A single glutamate gives this binding site its character. It sits near the end of a surface helix on the target, probable nicotinate-nucleotide adenylyltransferase from a Chlamydiota bacterium. The binder was an 81-residue minibinder. All complexes were generated by a model, and binding effects were predicted by scoring those interfaces; nothing was measured.

Target sequence: MENHLVRRKVGFFGGTFDPIHFGHLNLALQILEIHKLDQIFFSPANFSPEKGESPPTAPKKARKEMVELAIEEIPEFTVIDIELEREGPSYTIDTIKLLQKQMPEVEFYLILGEDILKGLPRWKDVEKLLEMAPPLVGGRHKADSPDLPELIQKKIHKGRTPIPSMEISSTELRTLLHQKKYCGQWIPAKVLDYIHKHKLY
Starting binder sequence: HLDEASRESIEEFFRELFAEYFGDYGDYTTATVMRVRQEIMKEFRSGGFDDPENIALLNQVMFRLQVAALRRNRRRREARQ

Predicted structure:
Amino acid sequence: MENHLVRRKVGFFGGTFDPIHFGHLNLALQILEIHKLDQIFFSPANFSPEKGESPPTAPKKARKEMVELAIEEIPEFTVIDIELEREGPSYTIDTIKLLQKQMPEVEFYLILGEDILKGLPRWKDVEKLLEMAPPLVGGRHKADSPDLPELIQKKIHKGRTPIPSMEISSTELRTLLHQKKYCGQWIPAKVLDYIHKHKLY
Amino acid sequence: HLDEASRESIEEFFRELFAEYFGDYGDYTTATVMRVRQEIMKEFRSGGFDDPENIALLNQVMFRLQVAALRRNRRRREARQ
């Protein structure tokens, strides 16, 4: 009998989380359960040029705290600040390399929503990244999925995960919050209270 | 605005509806909770209960039920080992 230890399976869920919402939580919960992951690391981004996003609206400390509030009752979920503690742009491949060096016994998986796939080919060293941390892509996987390069299609195929999802846009939420409109249907109550207390957005 | 009595009443309704659909909590997954949510949203829209505060309560209850399903299913797997 071979003396192999069962390796920990950890999902890496990078995002701006500006703010975190039920769409993020629903994706993470279903991926954790379906793929039997031991843990998910929520990694708020500092600055993510590979995703082509505008700078975050809420400060990084606030985004981290909102994620902590949203996941506080889920021991399988952990916030990590590895990207927030570095200066300059955050590239996912660089973060995964650091995590793998720190935790060589862990099998890392990328947690992606279907909406991210269109931009995925432009990520830094994306083919190496998807080899190091195979992607688990949650969504409805409609027929109008983006046209992706064949090599990337092959690397995401195994981890495609049809799930009932919530279509929630942080950009639309930030607009509604700025207009002082009620957003409790999309944002956990503790996070919404934090947003109001600190006058975010 | 949701007061505590309204919230408790709505939570009891969802627990009874969910139990009727699946029996007890131990037979569902985080995905099936969301499928039930989709059905409840259809009822909310047709019955005029789809104001933002009611949807907020629904989503918060469904989130708690997803977490409960995860914990129960993990305990059941561990008990069989």

That glutamate is target Glu33. Along the same target helix lie Phe22, Leu25, Asn26 and Leu29, while target loops contribute Glu76, Pro164, Met166, Tyr182 and Gln185. Helices 2 and 3 of the binder covered this surface. In the starting design, the first current lead, binder Thr30 and Asn73 hydrogen-bonded to Glu33, Arg74 formed a salt bridge with Glu76, and Phe63 packed against Phe22, Leu25, Leu29 and Ile74 of the target.

## Step 1: positions 31, 71 and 74

With Ala31Thr/Arg71Gln/Arg74Leu, the association of the binder with the target was predicted to improve, and the variant became the current lead. On helix 2, Thr31 kept the contact of Ala31 with target Pro164 and added a hydrogen bond to Gln30, probably because its hydroxyl brought polarity at little cost in size. On helix 3, Gln71 exchanged a hydrogen bond to the backbone of target Glu73 for one to Glu76, and Leu74 replaced the salt bridge to Glu76 with packing. The separate contributions cannot be told apart.

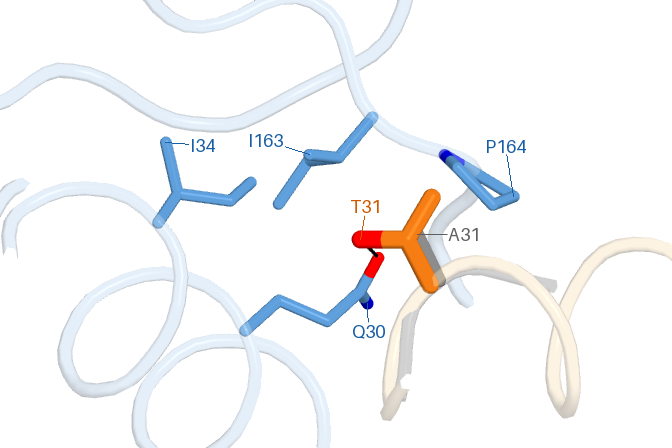
Close-up of Ala31Thr near target Gln30, Ile34, Ile163 and Pro164, with the old side chain gray, the new one orange and the target's residues blue. Only one of the repeated predictions is pictured each time, with dashes for its possible hydrogen bonds; the text follows the consensus of the predictions, so the two can differ.

## Step 2: positions 56, 69, 73 and 77

What was modelled here was Ala56His/Ala69Lys/Asn73Arg/Arg77His, all on helix 3, and it appeared to impair binding greatly; the current lead stayed. Lys69 and Arg73 both formed salt bridges with target Glu33, where Asn73 had made a hydrogen bond. His56 gained a hydrogen bond to the backbone of Gly184 but lost the packing of Ala56 on Tyr182, and His77 made no steady contact. The hydrogen bond from binder Gln71 to Glu76 also disappeared. The bulk of histidine may have disturbed a place that suited alanine.

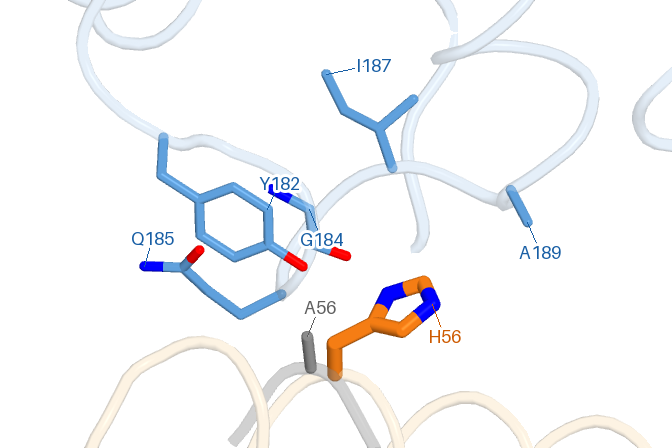
Close-up of Ala56His, with target Tyr182, Gly184, Gln185, Ile187 and Ala189.

## Step 3: positions 30, 34, 37 and 53

The Thr30Arg/Met34Leu/Arg37Met/Glu53Lys variant was predicted to lose much of its affinity for the target, and the current lead was kept. Thr30 had held target Glu33 through both its backbone and its side chain; Arg30 made no steady contact. Leu34 lost the packing of Met34 on Asn26, Pro164 and Met166, and Met37 lost that of Arg37 on Met166. On helix 3, Lys53 still lay against Tyr182. Arginine's charge should suit Glu33, so its greater size is the likelier difficulty.

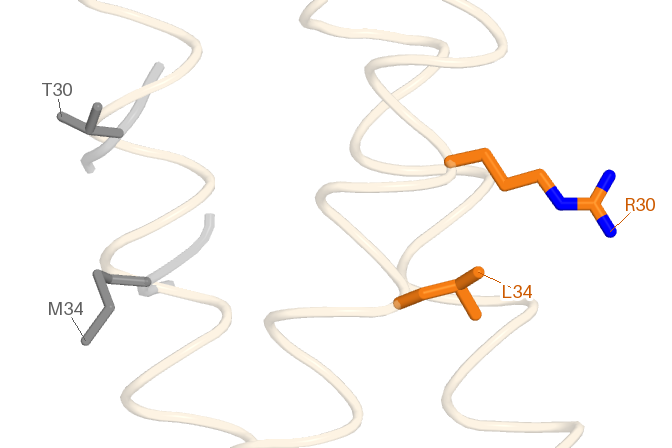
Close-up of Thr30Arg and Met34Leu, the old binder laid onto the new pose, with no target residue close enough to be drawn.

## Step 4: positions 26, 55, 63 and 73

The predicted affinity of the Gly26Pro/Ile55Val/Phe63Leu/Asn73Ser variant for the target increased, and it became the current lead. On helix 3, Leu63 kept target Phe22 and Leu25 but gave up Leu29 and Ile74. Ser73 packed on Glu33 instead of hydrogen-bonding to it, and Val55 still met Gln185. Pro26, in a loop, touched nothing before or after. Binder Arg77 gained a hydrogen bond to the backbone of Leu37. The contacts do not show which substitution helped.

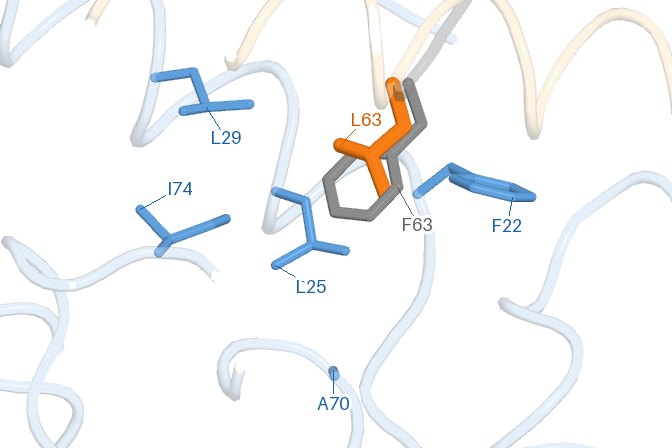
Close-up of Phe63Leu, with target Phe22, Leu25, Leu29, Ala70 and Ile74.

## Step 5: positions 53, 56, 66 and 70

If Glu53Tyr/Ala56Leu/Gln66Val/Leu70Asn was made on helix 3, binding was likely to be much poorer, so the current lead remained. The binder settled in a different pose. Tyr53 lost target Tyr182, Leu56 moved from Tyr182 and Gly184 to Pro164 and Gln30, and Val66 exchanged Asn26 and Leu29 for Phe22. Asn70 left Leu32 and Glu33 and hydrogen-bonded to the backbone of Gly184, Ile187 and Ala189. Replacing non-polar Leu70 with a polar side chain may have favored the shift, though the substitutions came together.

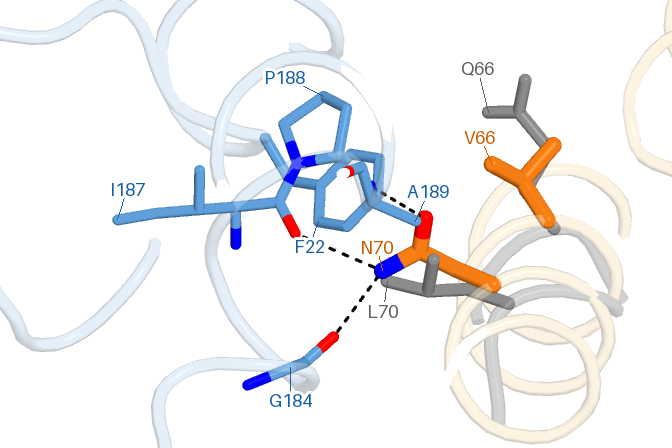
Close-up of Leu70Asn and Gln66Val, the old binder laid onto the new pose, with target Phe22, Gly184, Ile187, Pro188 and Ala189.

## Step 6: positions 29, 44, 60 and 66

With Thr29Ser/Phe44Leu/Gln60Glu/Gln66Met, the association with the target was predicted to improve, and this variant became the current lead. On helix 3, Met66 gave up a hydrogen bond to target Asn26 but packed on Asn26, Leu29 and Gln30, a gain that may reflect its non-polar character. Glu60 hydrogen-bonded to the backbone of Ala189, which Gln60 had only grazed. Ser29, in a loop, and Leu44, on helix 2, changed no direct contact.

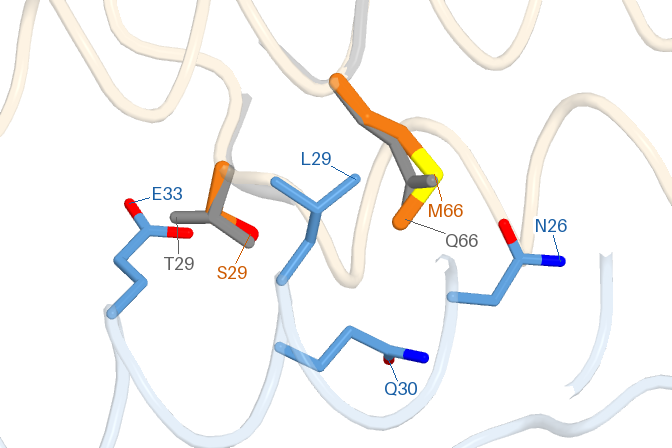
Close-up of Gln66Met and Thr29Ser, with target Asn26, Leu29, Gln30 and Glu33.

## Step 7: positions 37, 62, 63 and 66

What was modelled here was Arg37Ile/Met62Phe/Leu63Asp/Met66Gln, and it appeared to impair binding greatly; the current lead stayed. In that lead, Arg37 on helix 2 and Met62 on helix 3 met target Met166, Leu63 covered Phe22 and Leu25, and Met66 covered Leu29. No reliable arrangement emerged for the variant, so its new contacts cannot be described. A charged aspartate facing Phe22 and Leu25 is one plausible cause.

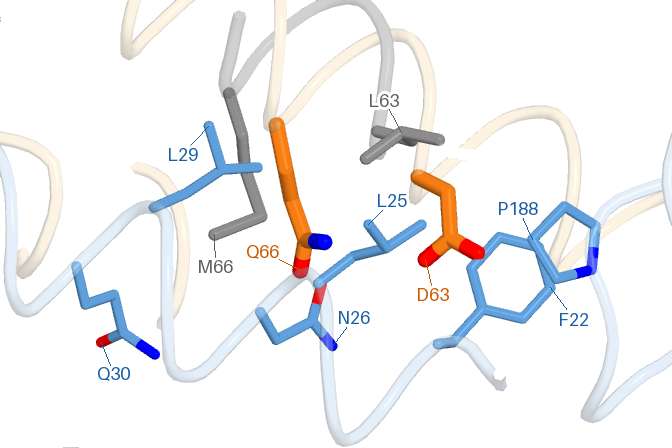
Close-up of Met66Gln and Leu63Asp, the variant laid onto the earlier design's pose, with target Phe22, Leu25, Asn26, Leu29, Gln30 and Pro188.

## Step 8: positions 29, 34, 37 and 63

The Ser29Pro/Met34Gln/Arg37Leu/Leu63Phe variant was predicted to lose much of its affinity, and the current lead was kept. On helix 2, Gln34 replaced the packing of Met34 on target Asn26 and Ser165 with hydrogen bonds to Asn26, Gln30 and the backbone of Pro164. Leu37 lost Met166. On helix 3, Phe63 kept Phe22 and Leu25 and added Ile74, while Pro29 still only brushed Glu33. These contacts do not account for so large a fall.

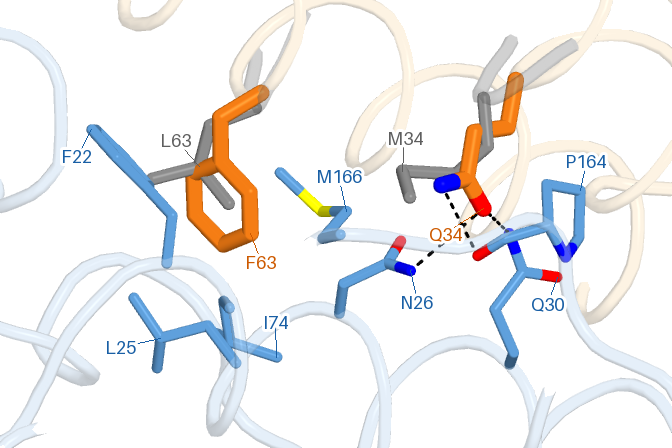
Close-up of Met34Gln and Leu63Phe, with target Phe22, Leu25, Asn26, Gln30, Ile74, Pro164 and Met166.

## Step 9: positions 29, 31, 37 and 77

The predicted affinity of the Ser29Asn/Thr31His/Arg37Trp/Arg77Glu variant decreased, and the current lead remained. On helix 2, His31 kept target Pro164 but lost the hydrogen bond of Thr31 to Gln30, and Trp37 still packed on Met166. On helix 3, Glu77 formed a salt bridge with Lys36 but gave up the hydrogen bond of Arg77 to the backbone of Leu37. Asn29 only grazed Glu33, as Ser29 had. The lost polar contact with Gln30 may have contributed.

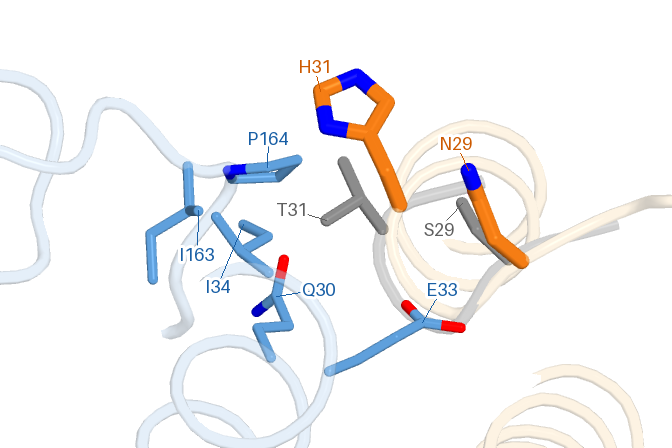
Close-up of Thr31His and Ser29Asn, with target Gln30, Glu33, Ile34, Ile163 and Pro164.

## Step 10: positions 59, 60, 67 and 71

If Asn59Ala/Glu60Asp/Val67Ile/Gln71Lys was made on helix 3, binding was likely to be much poorer, and the current lead stayed. There, Asn59 packed on target Phe22 and hydrogen-bonded to the backbone of Gln185, Glu60 reached the backbone of Ala189, Val67 packed on Leu29 and Ile74, and Gln71 hydrogen-bonded to Glu76. The variant gave no dependable interface to compare. Aspartate, shorter than glutamate, may not have reached Ala189.

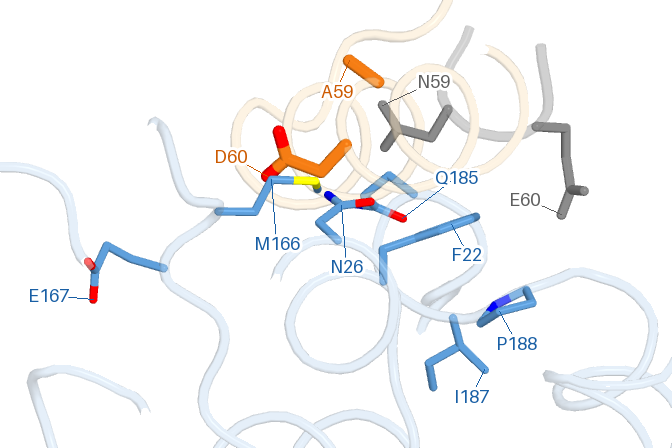
Close-up of Glu60Asp and Asn59Ala, the variant laid onto the earlier design's pose, with target Phe22, Asn26, Met166, Glu167, Gln185, Ile187 and Pro188.

## Step 11: positions 7, 37, 59 and 67

With Arg7Ala/Arg37Tyr/Asn59Ala/Val67Ile, the association with the target was predicted to hold, and the current lead was retained. On helix 3, Ala59 lost the hydrogen bond to the backbone of target Gln185 but still packed on Phe22, perhaps enough for a non-polar partner. Ile67 kept Ile74 but not Leu29. On helix 2, Tyr37 still met Met166, and position 7, on helix 1, touched nothing. Since Asn59Ala and Val67Ile were tolerated here, neither readily explains step 10 alone.

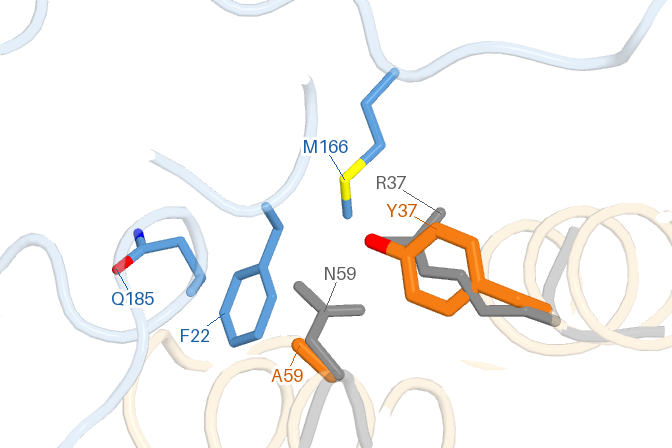
Close-up of Asn59Ala and Arg37Tyr, with target Phe22, Met166 and Gln185.

## Step 12: positions 34, 70 and 74

What was modelled here was Met34Ala/Leu70Ile/Leu74Met, and it appeared to leave binding to the target unaffected; the current lead stayed. On helix 2, Ala34 kept target Pro164 but lost Asn26 and Ser165. On helix 3, Ile70 retained Leu32 and Glu33 and added Glu76, on which Met74 packed as Leu74 had. Leucine, isoleucine and methionine are all non-polar, which may explain why positions 70 and 74 kept their contacts.

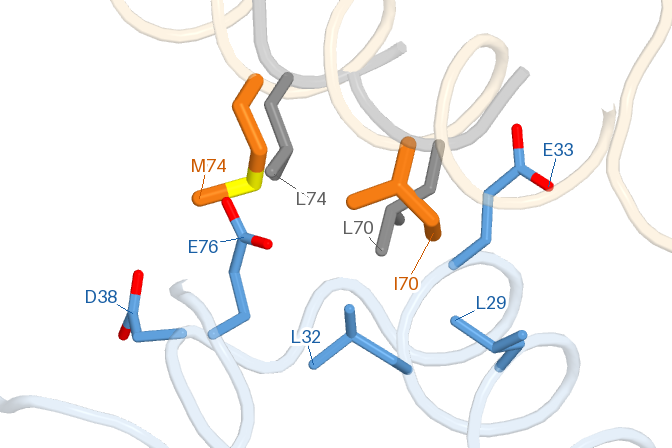
Close-up of Leu70Ile and Leu74Met, with target Leu29, Leu32, Glu33, Asp38 and Glu76.

## Step 13: positions 29, 30, 55 and 71

The Ser29Val/Thr30Met/Val55Ile/Gln71Gly variant was predicted to lose much of its affinity, and the current lead was kept. On helix 2, Met30 preserved the backbone hydrogen bond to target Glu33 but not the one from the side chain of Thr30. On helix 3, Gly71 lost the hydrogen bond to Glu76, while Ile55 still packed on Gln185. Val29 only grazed Glu33. The loss of polar side chains facing two acidic residues may have been costly.

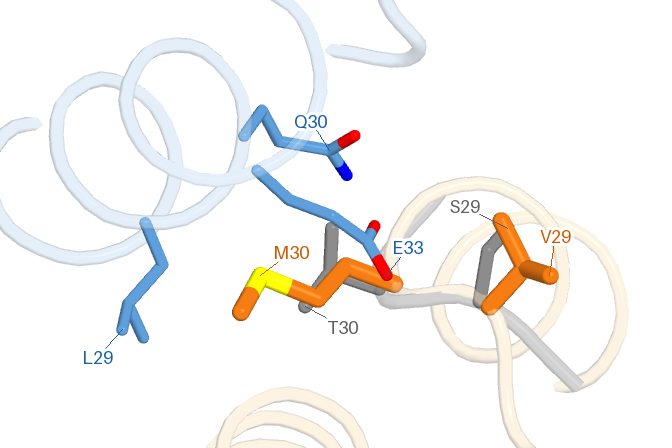
Close-up of Thr30Met and Ser29Val, with target Leu29, Gln30 and Glu33.

## Step 14: positions 30, 52, 53 and 74

The predicted affinity of the Thr30Asp/Pro52Leu/Glu53Tyr/Leu74Asp variant decreased greatly, and the current lead remained. In it, Thr30 on helix 2 held target Glu33, while on helix 3 Pro52 and Glu53 packed on Tyr182 and Leu74 on Glu76. No trustworthy interface was obtained for the variant. Aspartates at positions 30 and 74 would probably have been repelled by Glu33 and Glu76.

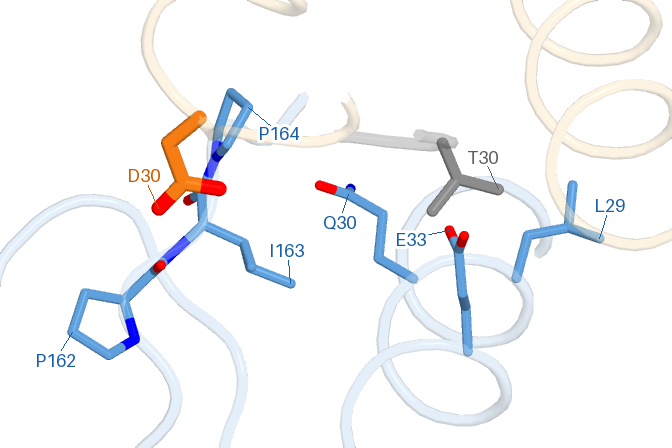
Close-up of Thr30Asp, the variant laid onto the earlier design's pose, with target Leu29, Gln30, Glu33, Pro162, Ile163 and Pro164.

## Step 15: positions 52, 62, 69 and 70

If Pro52Phe/Met62Leu/Ala69Pro/Leu70Ile was made on helix 3, binding was likely to be much poorer, and the current lead stayed. Phe52 kept target Tyr182 and added Gln185. Leu62, however, lost every steady contact that Met62 had made with Phe22, Asn26 and Met166, possibly because leucine is shorter. Pro69 still only skimmed Glu33. Ile70 exchanged Glu33 for Leu29 and Glu76; it had been tolerated in step 12.

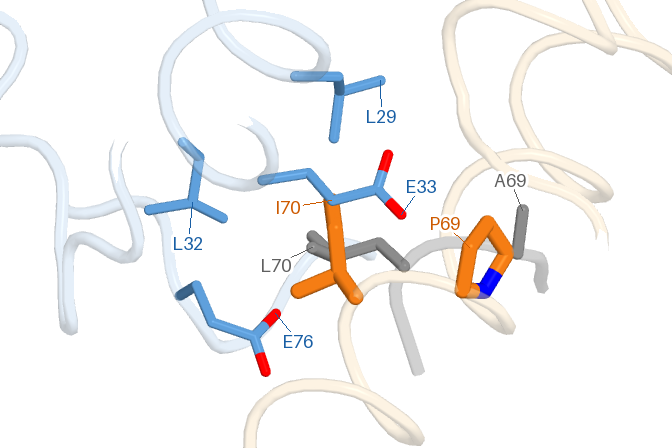
Close-up of Leu70Ile and Ala69Pro, with target Leu29, Leu32, Glu33 and Glu76.

## The overall best

The best design was the variant from step 6, predicted to bind far better than the starting design.

Final binder sequence: HLDEASRESIEEFFRELFAEYFGDYPDYSTTTVMRVRQEIMKELRSGGFDDPENVALLNEVMLRLMVAALQRSLRRREARQ

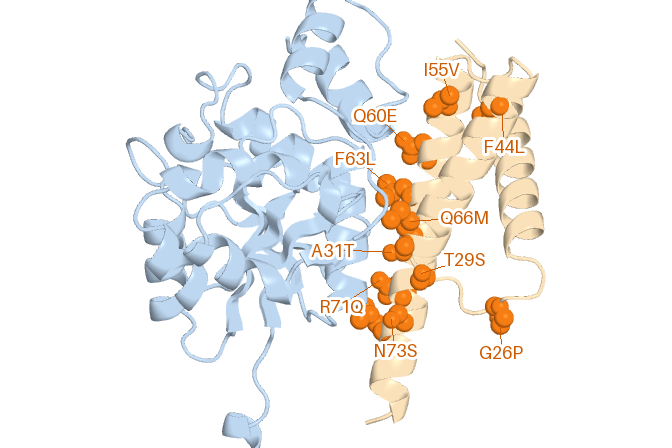
The whole final complex, with the target pale blue, the binder pale orange and the side chains that differ from the start shown as orange spheres.

## What this target wants from a binder

The predictions favor a small hydroxyl side chain at binder position 30, where threonine holds target Glu33; arginine, methionine and aspartate all appeared in much poorer variants. Threonine also suits position 31, beside Gln30 and Pro164. Around Phe22, Leu25 and Leu29, they favor non-polar side chains at positions 62, 63, 66 and 67: methionine at 62 and 66, leucine at 63, and valine or isoleucine at 67.

Near Glu76, a non-polar leucine or methionine at 74 and a glutamine at 71 fit the better predictions. Alanine at 56, beside Tyr182 and Gly184, is best left small, and arginine or tyrosine at 37 can cover Met166. Position 34 tolerated alanine, and position 59 did too, so neither demands its original side chain.

What to avoid, as far as grouped substitutions allow a judgment, is acidic side chains facing Glu33, Glu76 or the Phe22 patch, and bulk at position 56. Added salt bridges or hydrogen bonds did not reliably bring a better prediction when established packing was lost.